Side-chain chemistry at a nanobody interface with a putative pterin-4-alpha-carbinolamine dehydratase

Target, a putative pterin-4-alpha-carbinolamine dehydratase from Pseudomonadota: MSQRYLRMDLSIALGALPQWQAHPTRQALQKRYRFDHFNAAFGFMSRVAMFAEKIDHHPEWSNVYNRVDVVLTTHDAGGVTELDVRMAQFMDEAAAQAGATGLSLPVY

Starting nanobody: QLQLVESGGGLVQAGGSMRLSCAASRNIENYIVGWHRQAPGKQRELVAKIFFDVTSYADSVKGRFTISRDNTKNTVYLQMNSLKVEDTAVYYCAAHSPSRKTEYWGQGTQVTVSS

The predicted pose of the binder on its target:
């Protein structure tokens, strides 16, 4: 299998993603989304899931009621790649369309 | 059955510029497209990639090379500025479909940088 990815410097990736943060202990991006209710959060996740399957790149994420916590990394590359940045961009677009508010993550 | 054809290579003086083109036989919007190069006696190395509007570059070419795409022409470009003799290589275009796990390659175009 040929090499499919170039690892990106985390600072360069974050420069393209103003509301995302570096994960505190991993070579990864992280963000928390908050929605008005569960239906909006689930709709967001469902739309993202379809895109994730289209590009064969899936987030590490969890949902509690109206909150979705996300971590993005490319395991085969040992860090962040163009796939993670594109996924992050798509998630921000989908979240805005679903009415997400308060899009900042606490730093841990 | 995706065909990729590179063009734009040739001889150029050090410090000069050159633009390579990779024309695809059909829409490549959902493909990861990359430029690779192979110098004599060396292994092929990935130089630049583009996926939608997200780009990435090898350290050796950052700030000098720019990858871009025009989906209306099914074409990906590599703009090479401030060329150095060590950039001399055959440059290959490759397109990879993440979901189908297929990879297509062009025939290559020679870039020769003279001092």
């Amino acid at each position: 299998m040929s090499q499919r990815y170039l690892r990106m410097d985390l600072s360069i990736a974050l420069g393209a993603l103003p509301q995302w943060q570096a994960h505190p202990t991993r070579q990864a991006l992280q963000k928390r989304y908050r929605f008005d209710h569960f239906n909006a959060a689930f709709g967001f996740m469902s739309r993202v899931a379809m895109f994730a399957e289209k590009i064969d790149h899936h987030p590490e994420w969890s949902n509690v009621y109206n909150r979705v916590d996300v971590v993005l990394t490319t395991h085969d590359a040992g860090g962040v790649t163009e796939l993670d940045v594109r996924m992050a961009q798509f998630m921000d677009e989908a979240a805005a369309q679903a009415g997400a508010t308060g899009l900042s993550l606490p730093v841990y | 059955q995706l065909q990729l054809v590179e063009s734009g290579g040739g001889l150029v003086q050090a410090g000069g510029s050159m633009r390579l083109s990779c024309a695809a036989s059909r829409n490549i919007e959902n493909y990861i497209v990359g430029w690779h190069r192979q110098a004599p006696g060396k292994q092929r190395e990935l130089v630049a990639k583009i996926f939608f509007d997200v780009t990435s570059y090898a350290d050796s070419v950052k700030g000098r090379f720019t990858i871009s795409r025009d989906n209306t022409k099914n074409t990906v470009y590599l703009q090479m500025n401030s060329l150095k003799v060590e950039d001399t290589a055959v440059y290959y275009c490759a397109a990879h479909s993440p979901s189908r796990k297929t990879e297509y390659w062009g025939q290559g175009t020679q870039v020769t940088v003279s001092s």

The site joins the target's N-terminal loop to a helical surface, where nonpolar Ile55, Leu83 and Val85 lie beside charged Glu82 and Arg86. The nanobody starts with CDR2 against the helices, while CDR2, CDR3 and framework residues meet the loop. Numbering is sequential along each chain, without an antibody scheme.

All structures and binding outcomes here are predictions, with no measurements behind them. Each round is compared with the reference, the best design so far.

Round 1 makes two CDR2 substitutions, K49F and V54R. Lys49 forms a salt bridge with target Glu82 and a hydrogen bond to the Arg4 backbone, while Val54 rests against target Met8, Glu82, Val85 and Arg86. The pair is predicted to impair binding and is dropped. No reliable pose emerges, but losing the salt bridge or bringing positive charge near Arg86 could be responsible.

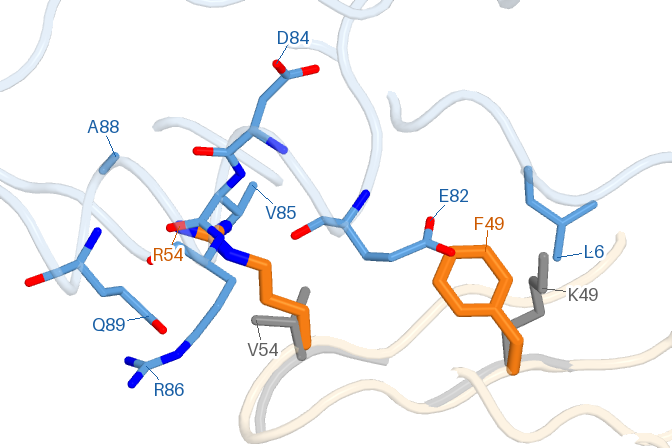
K49F and V54R are overlaid on the reference pose near target Glu82, Val85 and Arg86, with old side chains gray, new ones orange and target residues blue. These views use one predicted model apiece and draw its polar contacts as dashes; the text follows the consensus of the predictions, so the two can differ.

Round 2 combines K49H with S56K in CDR2, replacing the partner of target Glu82 and a serine that touches target Leu6. The result is predicted to be neutral, so the reference stands. In a shifted pose, His49 touches Leu6 and hydrogen-bonds to Glu82, while Lys56 meets Glu82 and bonds to the target backbone at Tyr5 and Arg7. The new lysine may compensate for the old one.

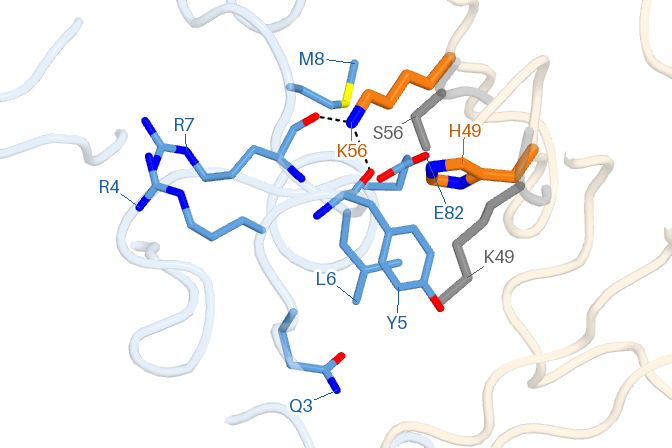
K49H and S56K are shown with target Tyr5, Leu6, Arg7 and Glu82.

Round 3 tests Y57W, at a CDR2 tyrosine that only grazes target Leu6. The variant is predicted to bind more tightly and becomes the reference. Trp57 makes no lasting target contact, but binder Lys49 gains a hydrogen bond to the Leu6 backbone, so the benefit may be indirect.

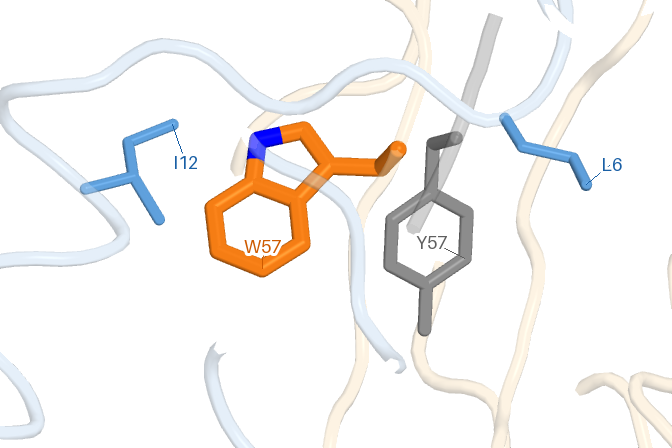
Y57W is shown with target Leu6 and Ile12.

Round 4 pairs F51L with S56A. In CDR2, binder Phe51 lies against target Ile55, Glu82, Leu83 and Arg86, and Ser56 now touches target Met8. The substitutions are predicted to be tolerated, without gain, and are not kept. The pose moves, leaving Leu51 on Leu83 and Arg86 and Ala56 on target Leu6. New contacts elsewhere, such as binder Trp57 with target Ile12, may offset leucine's smaller surface.

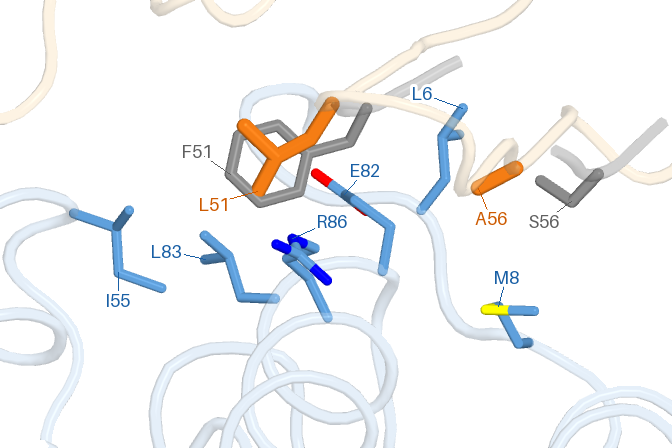
F51L and S56A appear with target Leu6, Met8, Ile55, Leu83 and Arg86.

Round 5 introduces V54W, where the valine sits among target Met8, Glu82, Val85 and Arg86. This is predicted to be severely damaging and is discarded. The variant cannot be placed with confidence. A space that suits valine probably has no room for an indole ring.

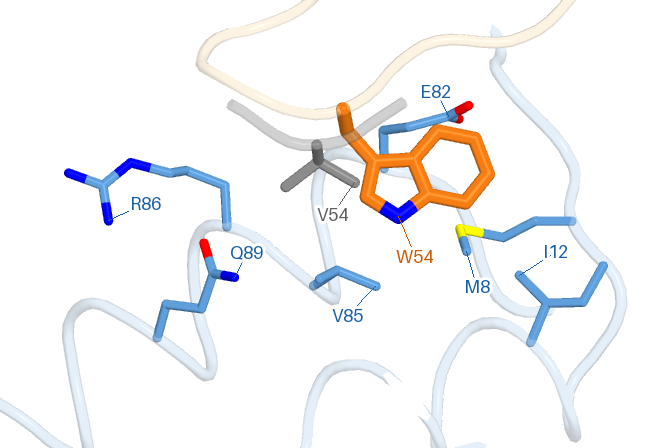
V54W is shown among target Met8, Glu82, Val85 and Arg86.

Round 6 makes D53E in CDR2 and K101P in CDR3. Asp53 brushes target Gln89, and Lys101 forms a salt bridge with target Asp56. The variant is a poorer predicted binder and is set aside. Neither new residue holds a target contact. The lost salt bridge is a plausible cause, although proline's backbone constraint or the longer acid could contribute.

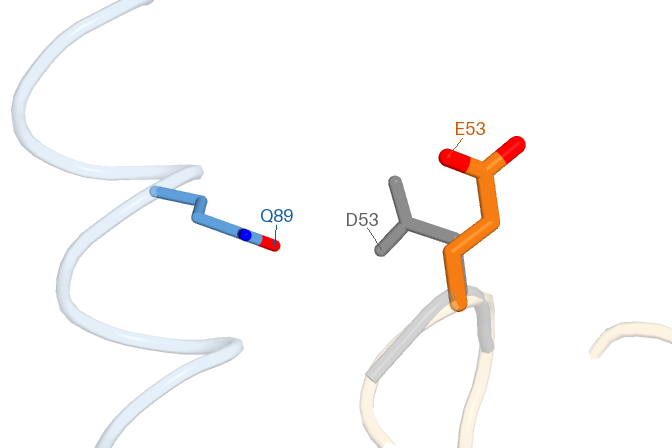
D53E is shown beside target Gln89.

Round 7 combines F52L and V54L. Binder Phe52, in CDR2, touches the target's own Phe51 and Arg86, while Val54 lies against the helix bearing target Val85. Binding is predicted to be much weaker, and the reference stays. There is no dependable pose to inspect. Leucine lacks the flat face of phenylalanine and is longer than valine, so either substitution could spoil the fit.

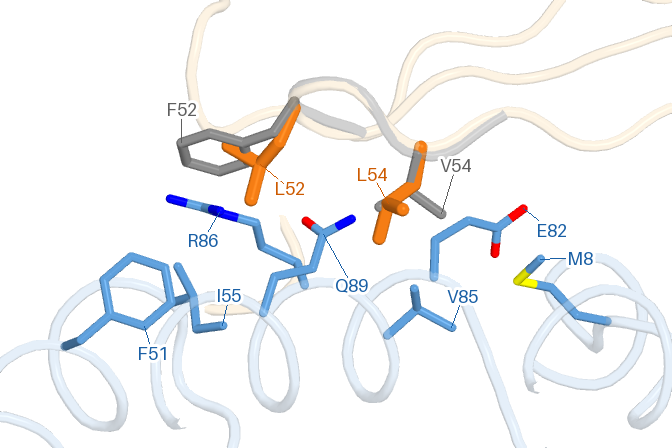
F52L and V54L are overlaid on the reference pose near target Phe51, Val85 and Arg86.

Round 8 tests F51M alone, replacing the binder ring that covers target Ile55, Glu82, Leu83 and Arg86. It is predicted to impair binding greatly and is not retained. No convincing complex results. Methionine is hydrophobic too, which suggests that shape and rigidity also matter here.

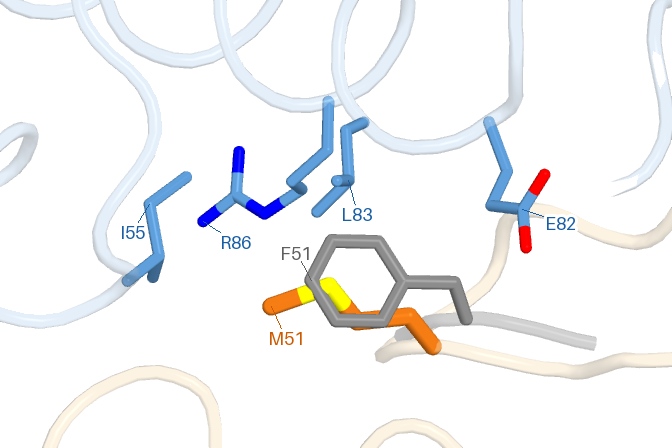
F51M is shown with target Ile55, Glu82, Leu83 and Arg86.

Round 9 makes H96F in CDR3, where the histidine only skims target Gln3. The variant is predicted to bind far more tightly and becomes the reference, with Trp57 retained. Phe96 lies against target Tyr5 and Leu6, and binder Ser56 and Trp57 now reach target Ile12. A nonpolar ring likely suits this part of the N-terminal loop better than polar imidazole. The predicted gain comes despite binder Asp59 approaching the like charge of target Asp9.

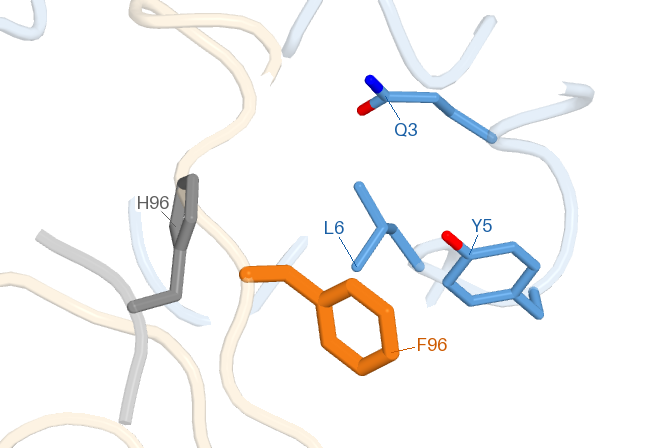
H96F appears with target Gln3, Tyr5 and Leu6.

Round 10 introduces F51E, where the binder's ring still spans target Ile55, Glu82, Leu83 and Arg86. The substitution is predicted to be strongly deleterious and is dropped. The pose is uncertain, but burying an acid against nonpolar side chains and beside Glu82 would be expected to be costly.

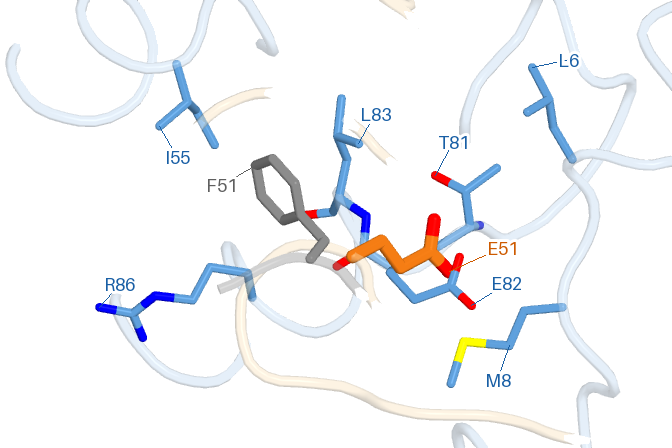
F51E is overlaid on the reference pose among target Ile55, Glu82, Leu83 and Arg86.

Round 11 pairs V54F with E103V. Val54 contacts target Glu82, Val85 and Arg86, while Glu103 in CDR3 touches target Met1 and hydrogen-bonds to Tyr5. This is a far poorer predicted binder, so neither substitution is kept. With no trustworthy pose, crowding at position 54 and loss of the hydrogen bond both remain possible causes.

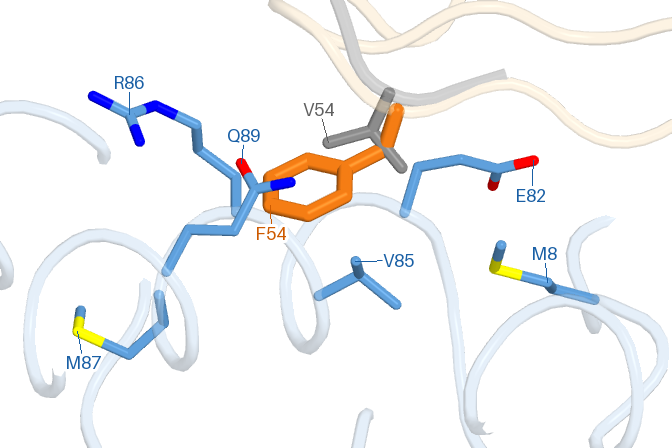
V54F is overlaid on the reference pose near target Glu82, Val85 and Arg86.

Round 12 repeats F51M, now in a binder carrying Phe96, at the ring lying across target Ile55, Glu82, Leu83 and Arg86. The variant is predicted to bind more weakly, and the reference holds. Met51 keeps Glu82 and Leu83 but loses Ile55 and Arg86, supporting the idea that a thin, flexible chain covers this patch less well.

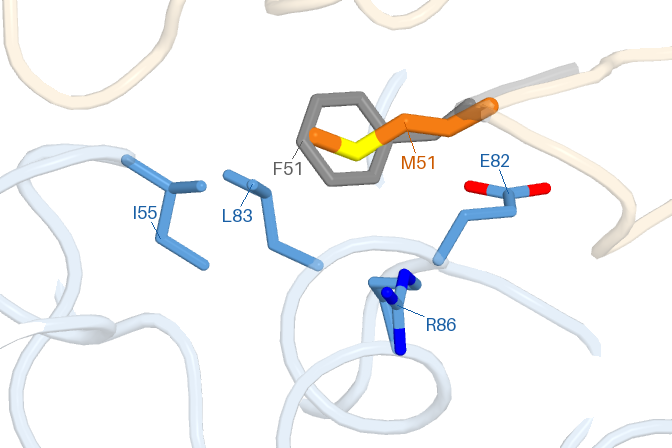
F51M appears against target Ile55, Glu82, Leu83 and Arg86.

Round 13 makes K49W and E103W. Lys49 pairs with target Glu82 and hydrogen-bonds to the backbone of Leu6 and Arg7, while Glu103 engages target Met1 and Tyr5. Together they are predicted to be highly damaging and are discarded. The binder finds no well-defined placement. Both substitutions trade a charged, hydrogen-bonding group for bulk, and their effects cannot be separated.

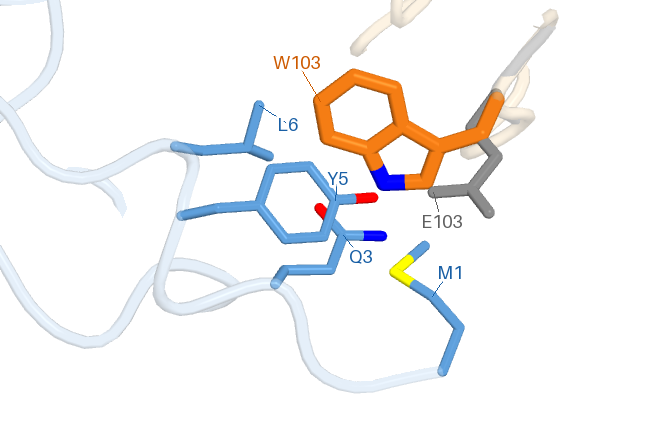
E103W is overlaid on the reference pose near target Met1, Gln3 and Tyr5.

Round 14 tests P98L, at a CDR3 proline touching target Leu6 and Thr74. Much weaker binding is predicted, so proline stays. No reliable structure shows why. Proline may hold CDR3 in a useful shape, or leucine may be too large for the space.

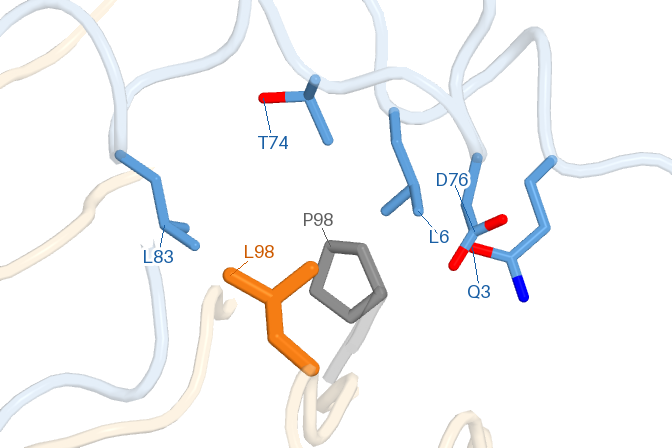
P98L is overlaid on the reference pose near target Leu6, Thr74 and Leu83.

Round 15 combines N30T in CDR1 with S56Q. Asn30 lightly touches target Lys54 and Ile55, while Ser56 contacts target Met8 and Ile12 and hydrogen-bonds to Glu82. The pair is predicted to be beneficial, and both enter the reference. Thr30 settles against Lys54, and Gln56 keeps the bond to Glu82. Binder Ile32 leaves target Leu83 for Tyr5 and Glu82, and its backbone bonds to target Gln3, while binder Lys49 loses its bond to target Leu6. This rearrangement may explain the gain, which cannot be assigned to either substitution alone.

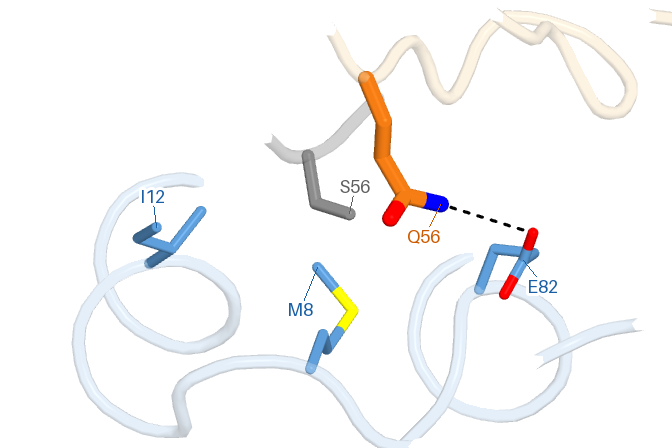
S56Q is shown with target Met8, Ile12 and Glu82.

Round 16 makes F51M and V54Y, at binder residues that both lean on target Glu82 and Arg86. The combination is predicted to impair binding severely and is not adopted. Its pose is unresolved, but the result agrees with the separate predictions for methionine at 51 and a large ring at 54.

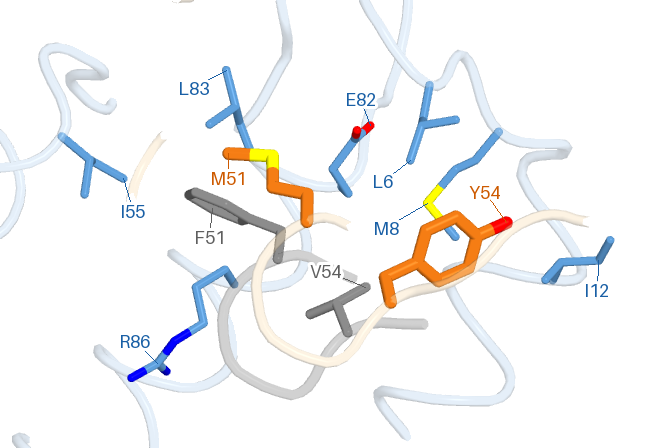
F51M and V54Y appear with target Ile55, Glu82, Leu83 and Arg86.

Round 17 introduces Q56K, replacing the glutamine that hydrogen-bonds to target Glu82. The variant is predicted to bind far more weakly, and glutamine remains. Lys56 loses that bond and only grazes target Leu6 and Arg7. Lysine was tolerated here in round 2, but in an earlier design and alongside K49H. With Lys49 present, the two positive charges may compete near Glu82.

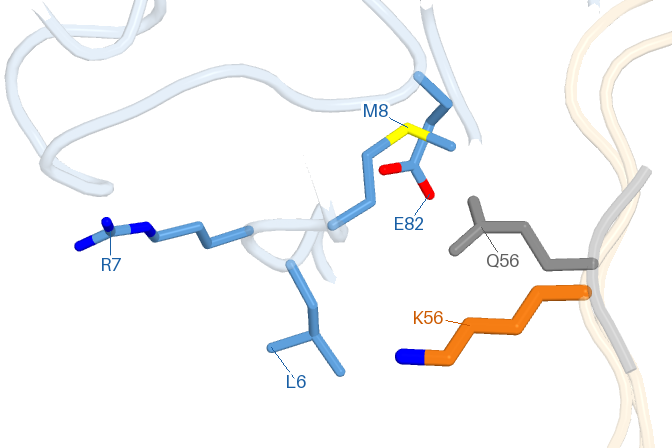
Q56K is shown with target Leu6, Arg7 and Glu82.

Round 18 pairs F52E with A94L. Binder Phe52 rests on target Phe51, Ile55 and Arg86, and Ala94 in CDR3 touches target Gln3. The pair is predicted to be strongly deleterious, leaving the reference unchanged. No pose can be trusted. Glutamate might pair with Arg86 but would give up aromatic packing, and leucine might crowd Gln3.

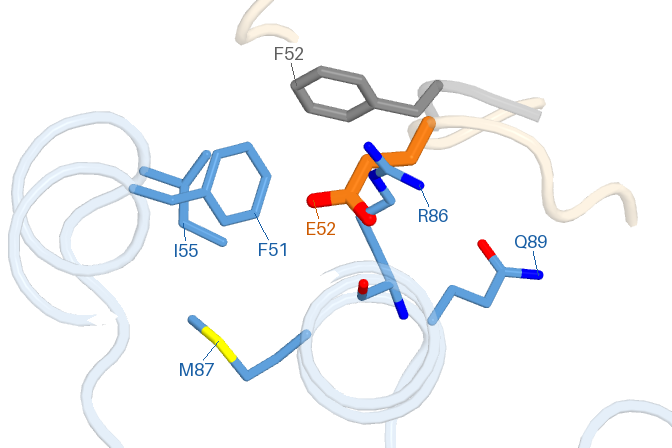
F52E is overlaid on the reference pose near target Phe51, Ile55 and Arg86.

The best design overall comes from round 15. It carries N30T, S56Q, Y57W and H96F, has a confidently modelled interface, and is a far better predicted binder than the start.

Final nanobody: QLQLVESGGGLVQAGGSMRLSCAASRNIETYIVGWHRQAPGKQRELVAKIFFDVTQWADSVKGRFTISRDNTKNTVYLQMNSLKVEDTAVYYCAAFSPSRKTEYWGQGTQVTVSS

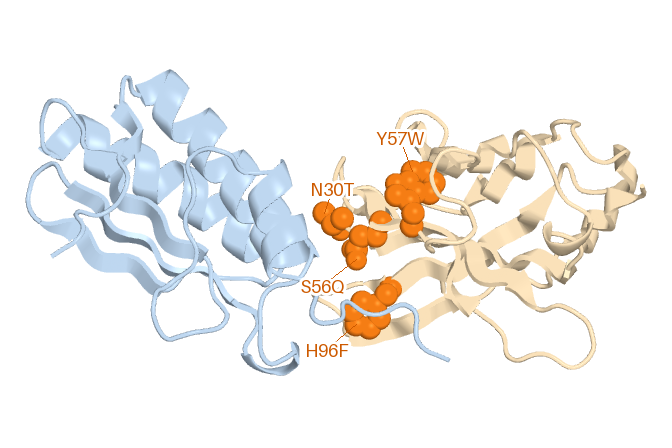
The whole final complex is shown with the target pale blue, the binder pale orange and the side chains that differ from the start as orange spheres.

On the target's helices, the predictions favor phenylalanines at binder positions 51 and 52, covering the patch around target Ile55 and Arg86, with a compact valine at 54 against target Val85. Around target Glu82 they favor a salt bridge from Lys49 and a neutral hydrogen-bonding partner at 56. The target's N-terminal loop prefers a nonpolar ring at binder position 96, the clearest single gain, which finally rests on target Gln3, Arg4 and Tyr5. Binder Trp57 appears to help indirectly. The favored design also has Thr30 on target Lys54, Pro98 on target Leu83, Lys101 paired with target Asp56, and Glu103 bonded to the target backbone at Gln3.

The predictions argue against methionine or an acid at binder position 51, larger side chains at 54, lysine at 56 alongside Lys49, and leucine at 98. They also disfavor aromatic rings at 49, losing the ring at 52, enlarging 94 and removing the charges at 101 and 103, although that evidence comes only from paired substitutions.